Researcher: A lone cysteine sits among arginines and lysines at this site on YdaS, the antitoxin of the YdaST toxin-antitoxin system from Halomonadaceae.

The target is: MPETQKQSLKQLWKSMSPEQREAVAAKAETTPAYLRQVLACGRRPGAALAKNIELATGGEISRQLLRPDLYADLVHVA

The starting minibinder is: MHAKARAENDRFLHQLDEEGIESEEAERAAFLAFLASLPTVEDQQVIFDEYTADYERNGPEDARELEYLERELERIMAENRRRQ

Modelled complex:
Amino acid sequence: MPETQKQSLKQLWKSMSPEQREAVAAKAETTPAYLRQVLACGRRPGAALAKNIELATGGEISRQLLRPDLYADLVHVA
Amino acid sequence: MHAKARAENDRFLHQLDEEGIESEEAERAAFLAFLASLPTVEDQQVIFDEYTADYERNGPEDARELEYLERELERIMAENRRRQ
């Protein structure tokens, strides 16, 4: 994952309260531990989890941000 | 019952945030050190299982990492048994 995108995910993680982190993890059907690895440490989630995190955050954390290998050119607007 | 192990795991994650550990490599090293600090092989196995619960279903990179972590867990538990 590019360094700029890792920094953006880290900033998103830092902006979340502990309660938001637990709620997002539960809604995405994962754990706060795994969510931390994805957002703070740059781990690439599986495709289903990427979609679930996008839905759980109302799009604030998009699947393109989590899986740029799948969506980078689809959202790169001219 | 493994409520204590879950509470210890949650405390570990909070400590990662306070220390600002934000790379896969640094978190992995910290987790292995945390496992090594646990008093019994039973605790090491339970906390390992809780930490890695989602790994197999979340992608091929996670499955590879799980294999590595399982080898490290075996080494750590063998070391713990020698201390007994």

Modeller: The structures and outcomes here are all computed predictions, and real binding may differ. Swapped residues are always the binder's, and the partners they touch are the target's.

Researcher: Leu16 and Ile21 both hydrogen-bond to target Arg36 through their backbones, and Leu16 also rests against it. Do Leu16 to Val and Ile21 to Phe together make a weaker binder?

Modeller: Yes, far weaker in prediction, with no reliable bound arrangement. Either swap might disturb the backbone that receives Arg36.

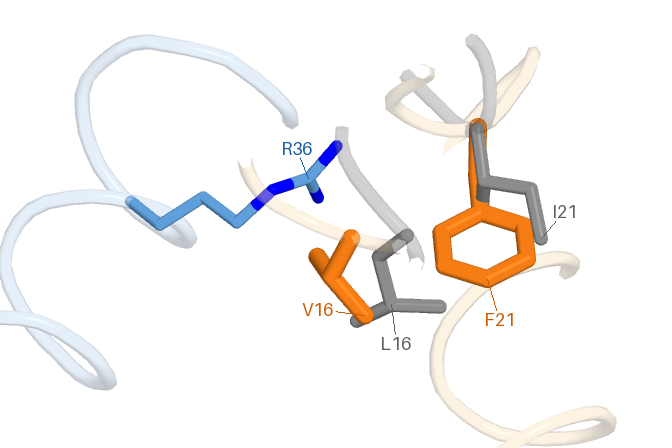
Leu16 to Val and Ile21 to Phe overlaid on the earlier pose near Arg36, with old side chains gray, new ones orange and target residues blue. Only one of the repeated predictions is pictured each time, with dashes for its possible hydrogen bonds; the text goes by what most predictions agree on, which may be fewer bonds.

Researcher: Tyr51 and Tyr55 hydrogen-bond to Gln37, while Tyr55 and Asp62 contact Tyr34 and Arg43. Assume Tyr51 to Thr, Tyr55 to Asp and Asp62 to Trp. Does binding drop?

Modeller: Yes, it is predicted to drop sharply, and the binder cannot be placed confidently. Losing two rings and a salt bridge may dismantle this patch.

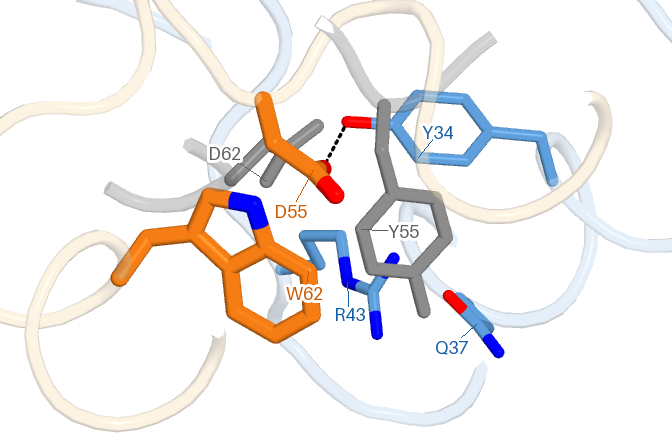
Tyr55 to Asp and Asp62 to Trp near target Tyr34, Gln37 and Arg43.

Researcher: Asp54 hydrogen-bonds to Thr30 and touches Tyr34. Does Asp54 to Leu, with Tyr51 to Phe at the Gln37 contact, damage the interface?

Modeller: No, predicted binding holds. Phe51 meets Ala33, and Leu54 meets Thr30 and Thr31, perhaps offsetting the lost hydrogen bonds. The start remains our baseline.

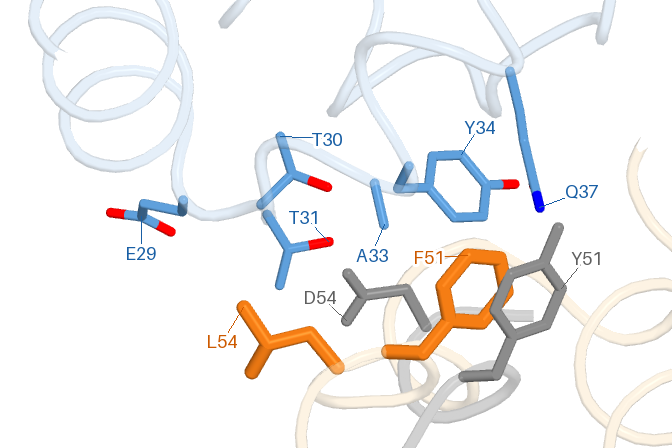
Asp54 to Leu and Tyr51 to Phe near target Thr30, Thr31, Ala33 and Gln37.

Researcher: Ser23 only grazes Cys41. Does Ser23 to Val weaken the binder?

Modeller: Yes, greatly in prediction, leaving no dependable complex. So slight a contact doesn't explain that, though the loop may need a small residue.

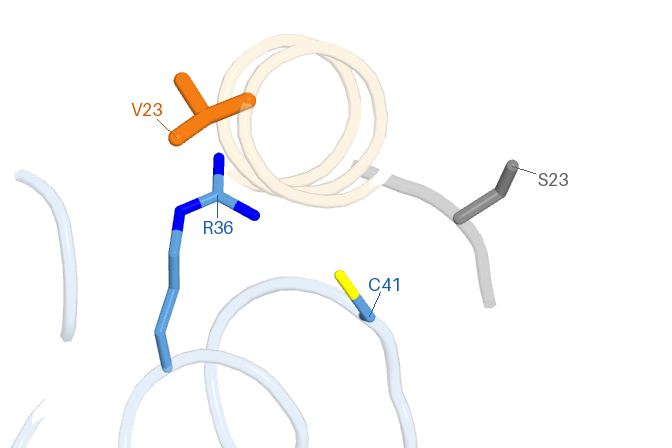
Ser23 to Val overlaid on the earlier pose near target Arg36 and Cys41.

Researcher: Asp17, in the first helix, hydrogen-bonds to Trp13 and forms salt bridges with Arg21 and Arg36. With Asp17 to Ser, does binding fall?

Modeller: Yes, it is expected to fall steeply, with no convincing placement. Short, neutral serine probably cannot hold the two arginines.

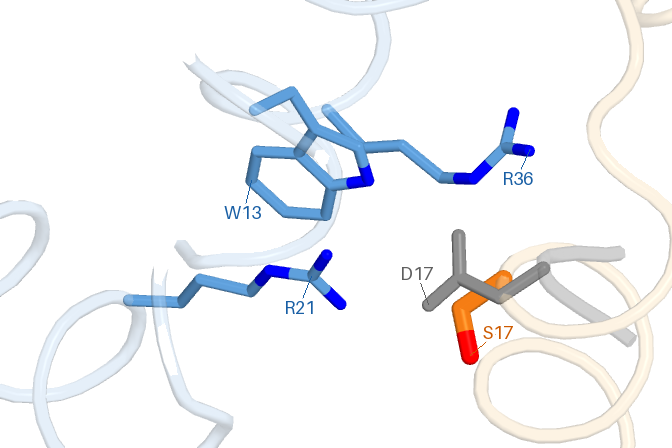
Asp17 to Ser overlaid on the earlier pose near target Trp13, Arg21 and Arg36.

Researcher: Glu24 touches Cys41 and Arg43, and Glu27 touches Cys41 and pairs with Arg36. Do Glu24 to Met, Glu27 to Met and Asp17 to Thr harm the interface?

Modeller: Yes, modelled binding suffers. Both methionines lie against Gln37 and Cys41, but Thr17 hardly reaches Trp13 or Arg36. Packing apparently cannot make up for removing three acids.

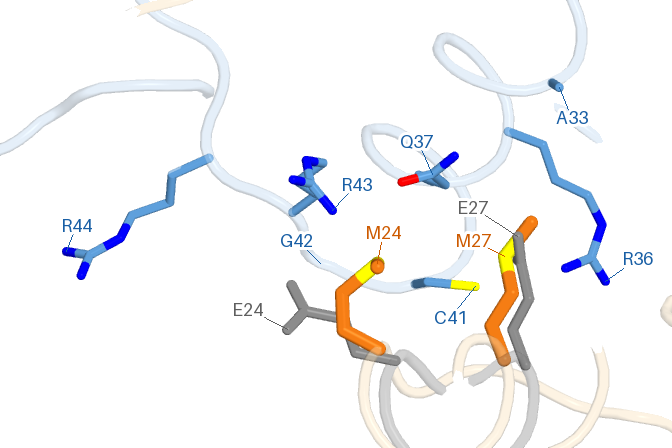
Glu24 to Met and Glu27 to Met near target Arg36, Gln37, Cys41 and Arg43.

Researcher: Back at the loop touching Thr30 and Tyr34, does Asp54 to Pro give a weaker binder?

Modeller: Not weaker; predicted stronger, in fact, and this becomes the baseline. Pro54 sits against Thr31 and Tyr34, and its ring may steady the loop by restricting the backbone.

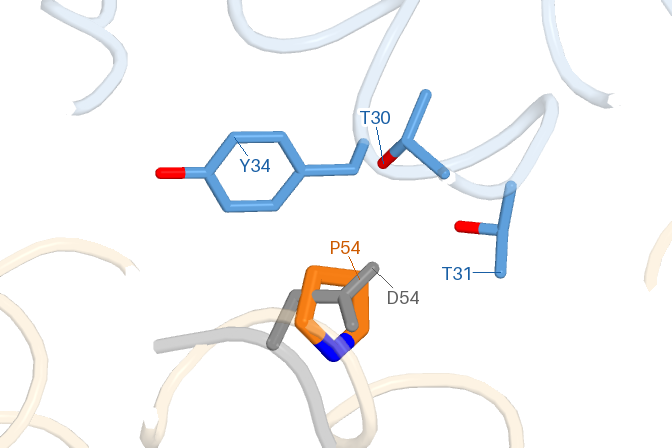
Asp54 to Pro near target Thr30, Thr31 and Tyr34.

Researcher: Asn58 hydrogen-bonds to Tyr34 and Gly46, while Asp62 bonds to Tyr34 and pairs with Arg43. Suppose Asn58 to Phe and Asp62 to Ala. Does binding decline?

Modeller: Yes, it is predicted to decline. Phe58 contacts Thr30, Tyr34 and Leu49, while Ala62 just brushes Tyr34. The lost polar bonds probably outweigh the added packing.

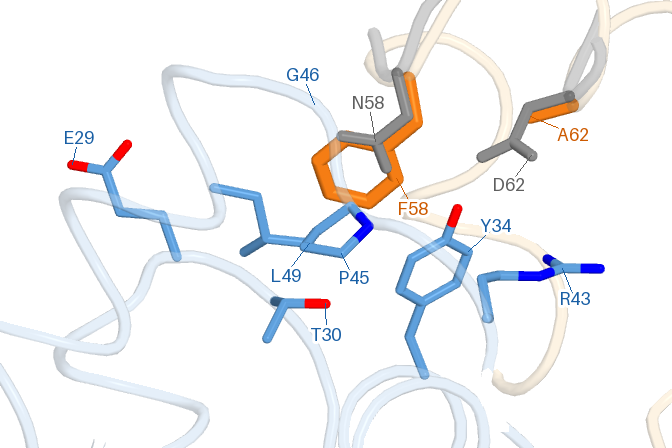
Asn58 to Phe and Asp62 to Ala near target Tyr34, Arg43, Gly46 and Leu49.

Researcher: Does Asp17 to Glu hurt the interface at target Trp13, Arg21 and Arg36?

Modeller: Yes, computed binding suffers, although Glu17 keeps all three partners. Its extra length may shift the binder, whose Leu13 loses contact with Trp13 and whose Glu24 leaves Cys41.

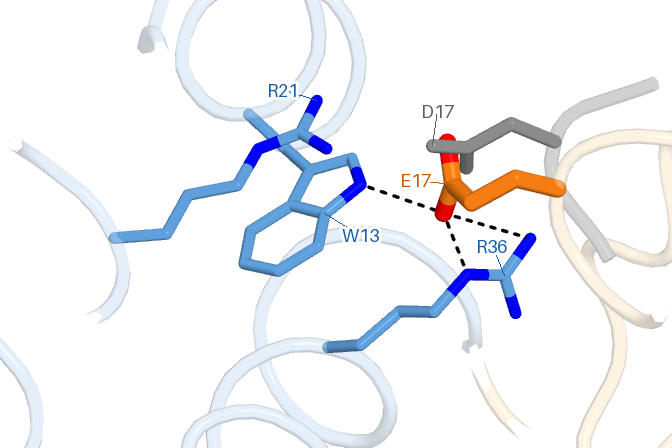
Asp17 to Glu near target Trp13, Arg21 and Arg36.

Researcher: Tyr51 now rests on Ala33 and hydrogen-bonds to Gln37. Is the binder weaker with Tyr51 to Ser?

Modeller: Yes, predicted weaker. Ser51 merely skims Thr31. Since the step containing phenylalanine holds level, the ring may matter more than the hydroxyl.

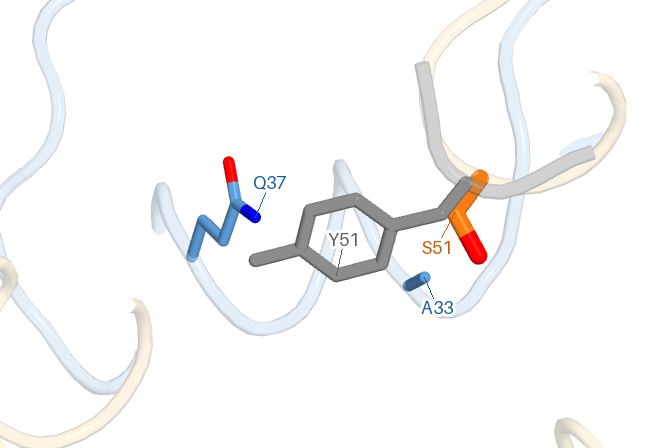
Tyr51 to Ser near target Ala33 and Gln37.

Researcher: Leu13 touches Trp13, Pro32, Ala33 and Arg36, and Gly59 has no steady partner. Assume Leu13 to His and Gly59 to Asn. Does binding drop?

Modeller: No, it is predicted to rise, and both swaps enter the baseline. His13 scarcely meets Ala33, while Asn59 bonds to the Arg44 backbone and touches Gly46. Binder Glu56 and Glu61 also gain hydrogen bonds to that target loop, which may explain the gain, though neither swap is isolated.

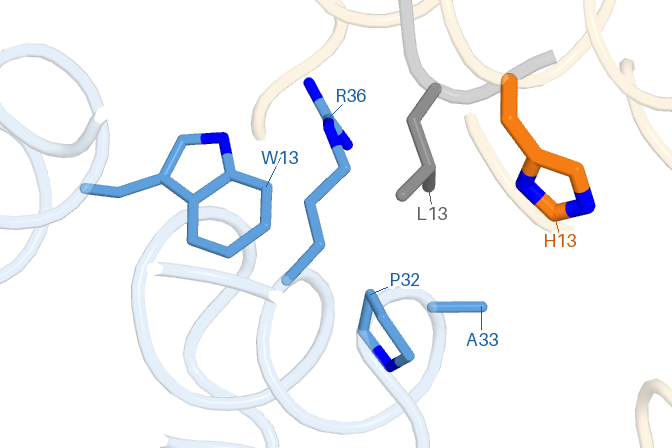
Leu13 to His near target Trp13, Pro32, Ala33 and Arg36.

Researcher: Ser23 still only brushes Cys41. Does Ser23 to Lys damage the interface?

Modeller: Yes, predicted binding suffers badly, with no trustworthy pose. Like valine, lysine may not fit this loop's shape.

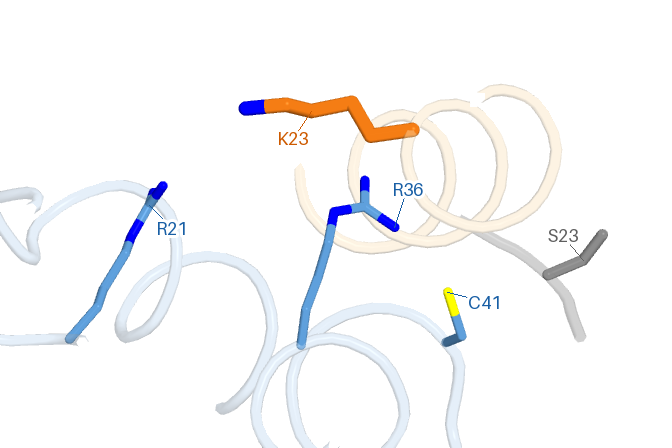
Ser23 to Lys overlaid on the earlier pose near target Arg21, Arg36 and Cys41.

Researcher: Glu22 pairs with Lys10 and Lys14, Glu56 contacts Gly46 and Leu49, and Glu61 engages Arg43 and Arg44. Do Glu22 to Asp, Glu56 to Tyr and Glu61 to Asp weaken the binder?

Modeller: Yes, it is modelled as far weaker. Asp22 keeps only Lys10, Tyr56 has no stable partner, and Asp61 hardly reaches Arg44. The shorter acids may lack reach, but the three effects cannot be separated.

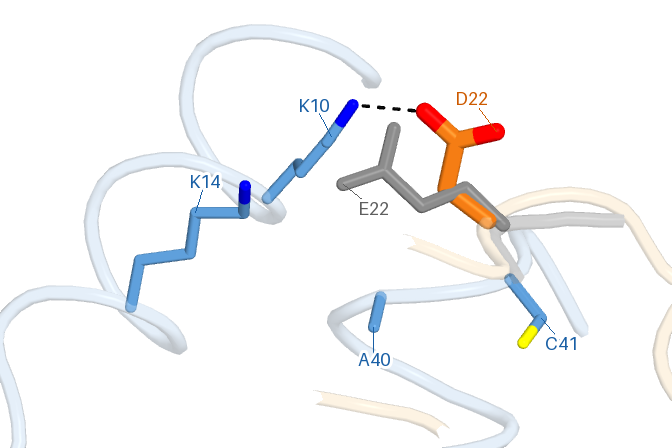
Glu22 to Asp near target Lys10 and Lys14.

Researcher: Met1 has no steady contact, His13 grazes Ala33, and Glu27 pairs with Arg36 and touches Gln37. Given Met1 to Ser, His13 to Leu and Glu27 to Thr, does binding fall?

Modeller: No, it is expected to rise, and all three join the baseline. Ser1 stays free, the restored Leu13 rests on Ala33, and Thr27 touches Gln37 without the salt bridge. Better packing around target Ala33 may contribute.

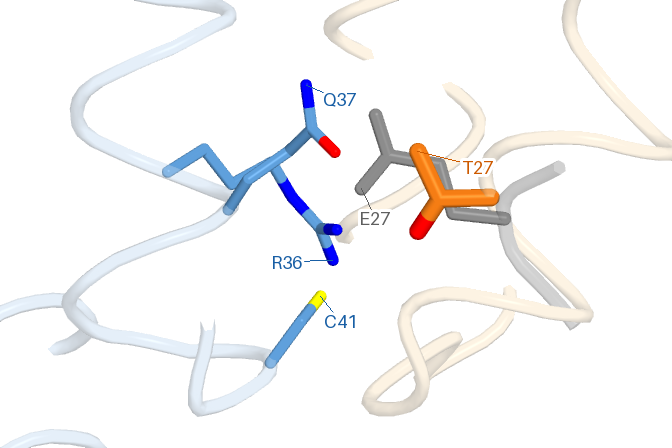
Glu27 to Thr near target Arg36, Gln37 and Cys41.

Researcher: Glu24 touches Cys41 and pairs with Arg43, while Tyr51 contacts Ala33 and Gln37. Do Glu24 to Leu and Tyr51 to His harm the interface?

Modeller: No, predicted binding holds, and the baseline stays. Leu24 nestles against Gln37, Cys41 and Arg43, perhaps compensating for the faint contacts of His51.

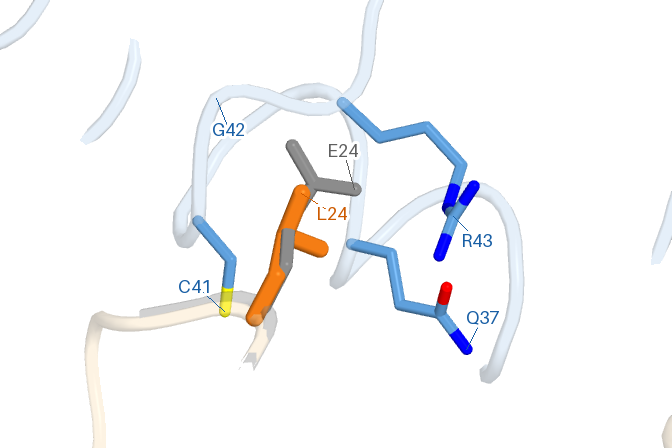
Glu24 to Leu near target Gln37, Cys41 and Arg43.

Researcher: Glu65, in the fourth helix, forms a salt bridge with Arg43. Does Glu65 to Tyr make a weaker binder?

Modeller: Yes, weaker in prediction. Tyr65 lies against Arg43, and binder Tyr55 loses its hydrogen bond to Gln37. Charge seems more useful here than bulk.

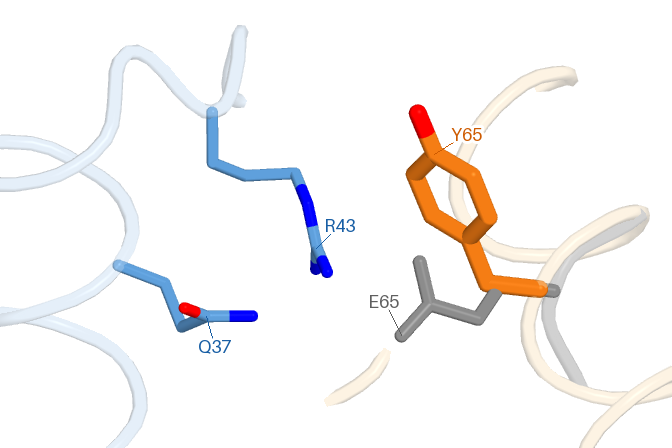
Glu65 to Tyr near target Gln37 and Arg43.

Researcher: Assume Glu22 to Trp, at the salt bridges to Lys10 and Lys14. Does binding drop?

Modeller: No, it is predicted to stay level, and the swap is not kept. Trp22 spreads over both lysines, Arg36 and Ala40, plausibly trading charge pairing for buried surface.

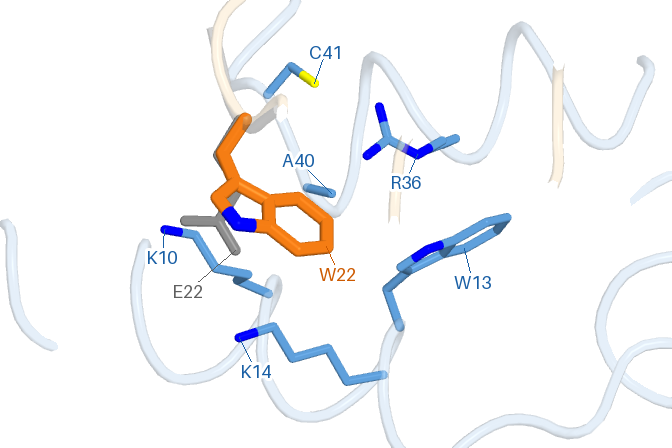
Glu22 to Trp near target Lys10, Lys14, Arg36 and Ala40.

Researcher: Glu56 hydrogen-bonds to the backbones of Gly46 and Leu49. Does Glu56 to Ser damage the interface?

Modeller: No, computed binding holds, leaving the baseline unchanged. Ser56 makes no lasting contact, but binder Glu61 regains a backbone hydrogen bond to Arg43, which may compensate.

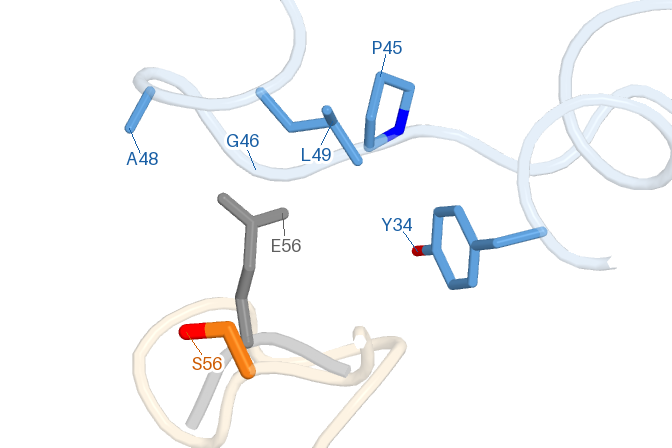
Glu56 to Ser near target Gly46 and Leu49.

Researcher: Which design is best overall?

Modeller: The one carrying Met1 to Ser, Glu27 to Thr, Asp54 to Pro and Gly59 to Asn. It is predicted to be far better than the start, with a confidently modelled interface.

Its sequence is: SHAKARAENDRFLHQLDEEGIESEEATRAAFLAFLASLPTVEDQQVIFDEYTAPYERNNPEDARELEYLERELERIMAENRRRQ

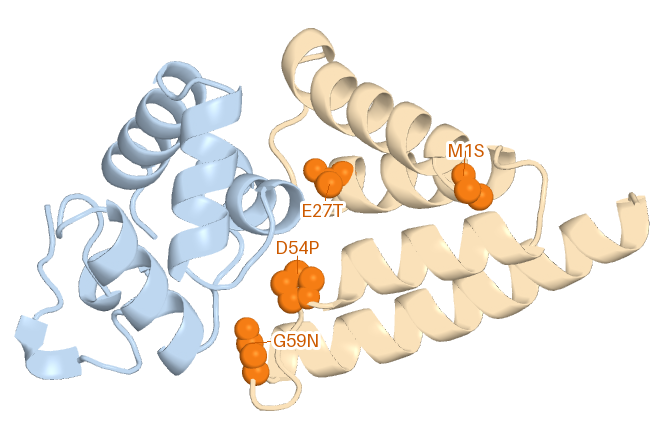
The final complex, with the target pale blue, the binder pale orange and side chains that differ from the start as orange spheres.

Researcher: What does this target want from a binder?

Modeller: The predictions favor well-placed acids facing its positive charges. Binder Asp17 should meet Trp13, Arg21 and Arg36, with the backbones of Leu16 and Ile21 also holding Arg36. Binder Glu61 suits Arg44, while Asp62 and Glu65 suit Arg43. Position 22 accepts glutamate or tryptophan against the lysines.

They also favor rings at binder positions 51 and 55 around target Ala33, Tyr34 and Gln37, with proline at 54. Asn59 and Thr27 belong to the best binder, though their support, like that for Tyr55, Glu61 and Asp62, comes from combined swaps. They argue against enlarging binder Ser23, changing the length or charge of Asp17, or trading the charge of Glu65 for a ring.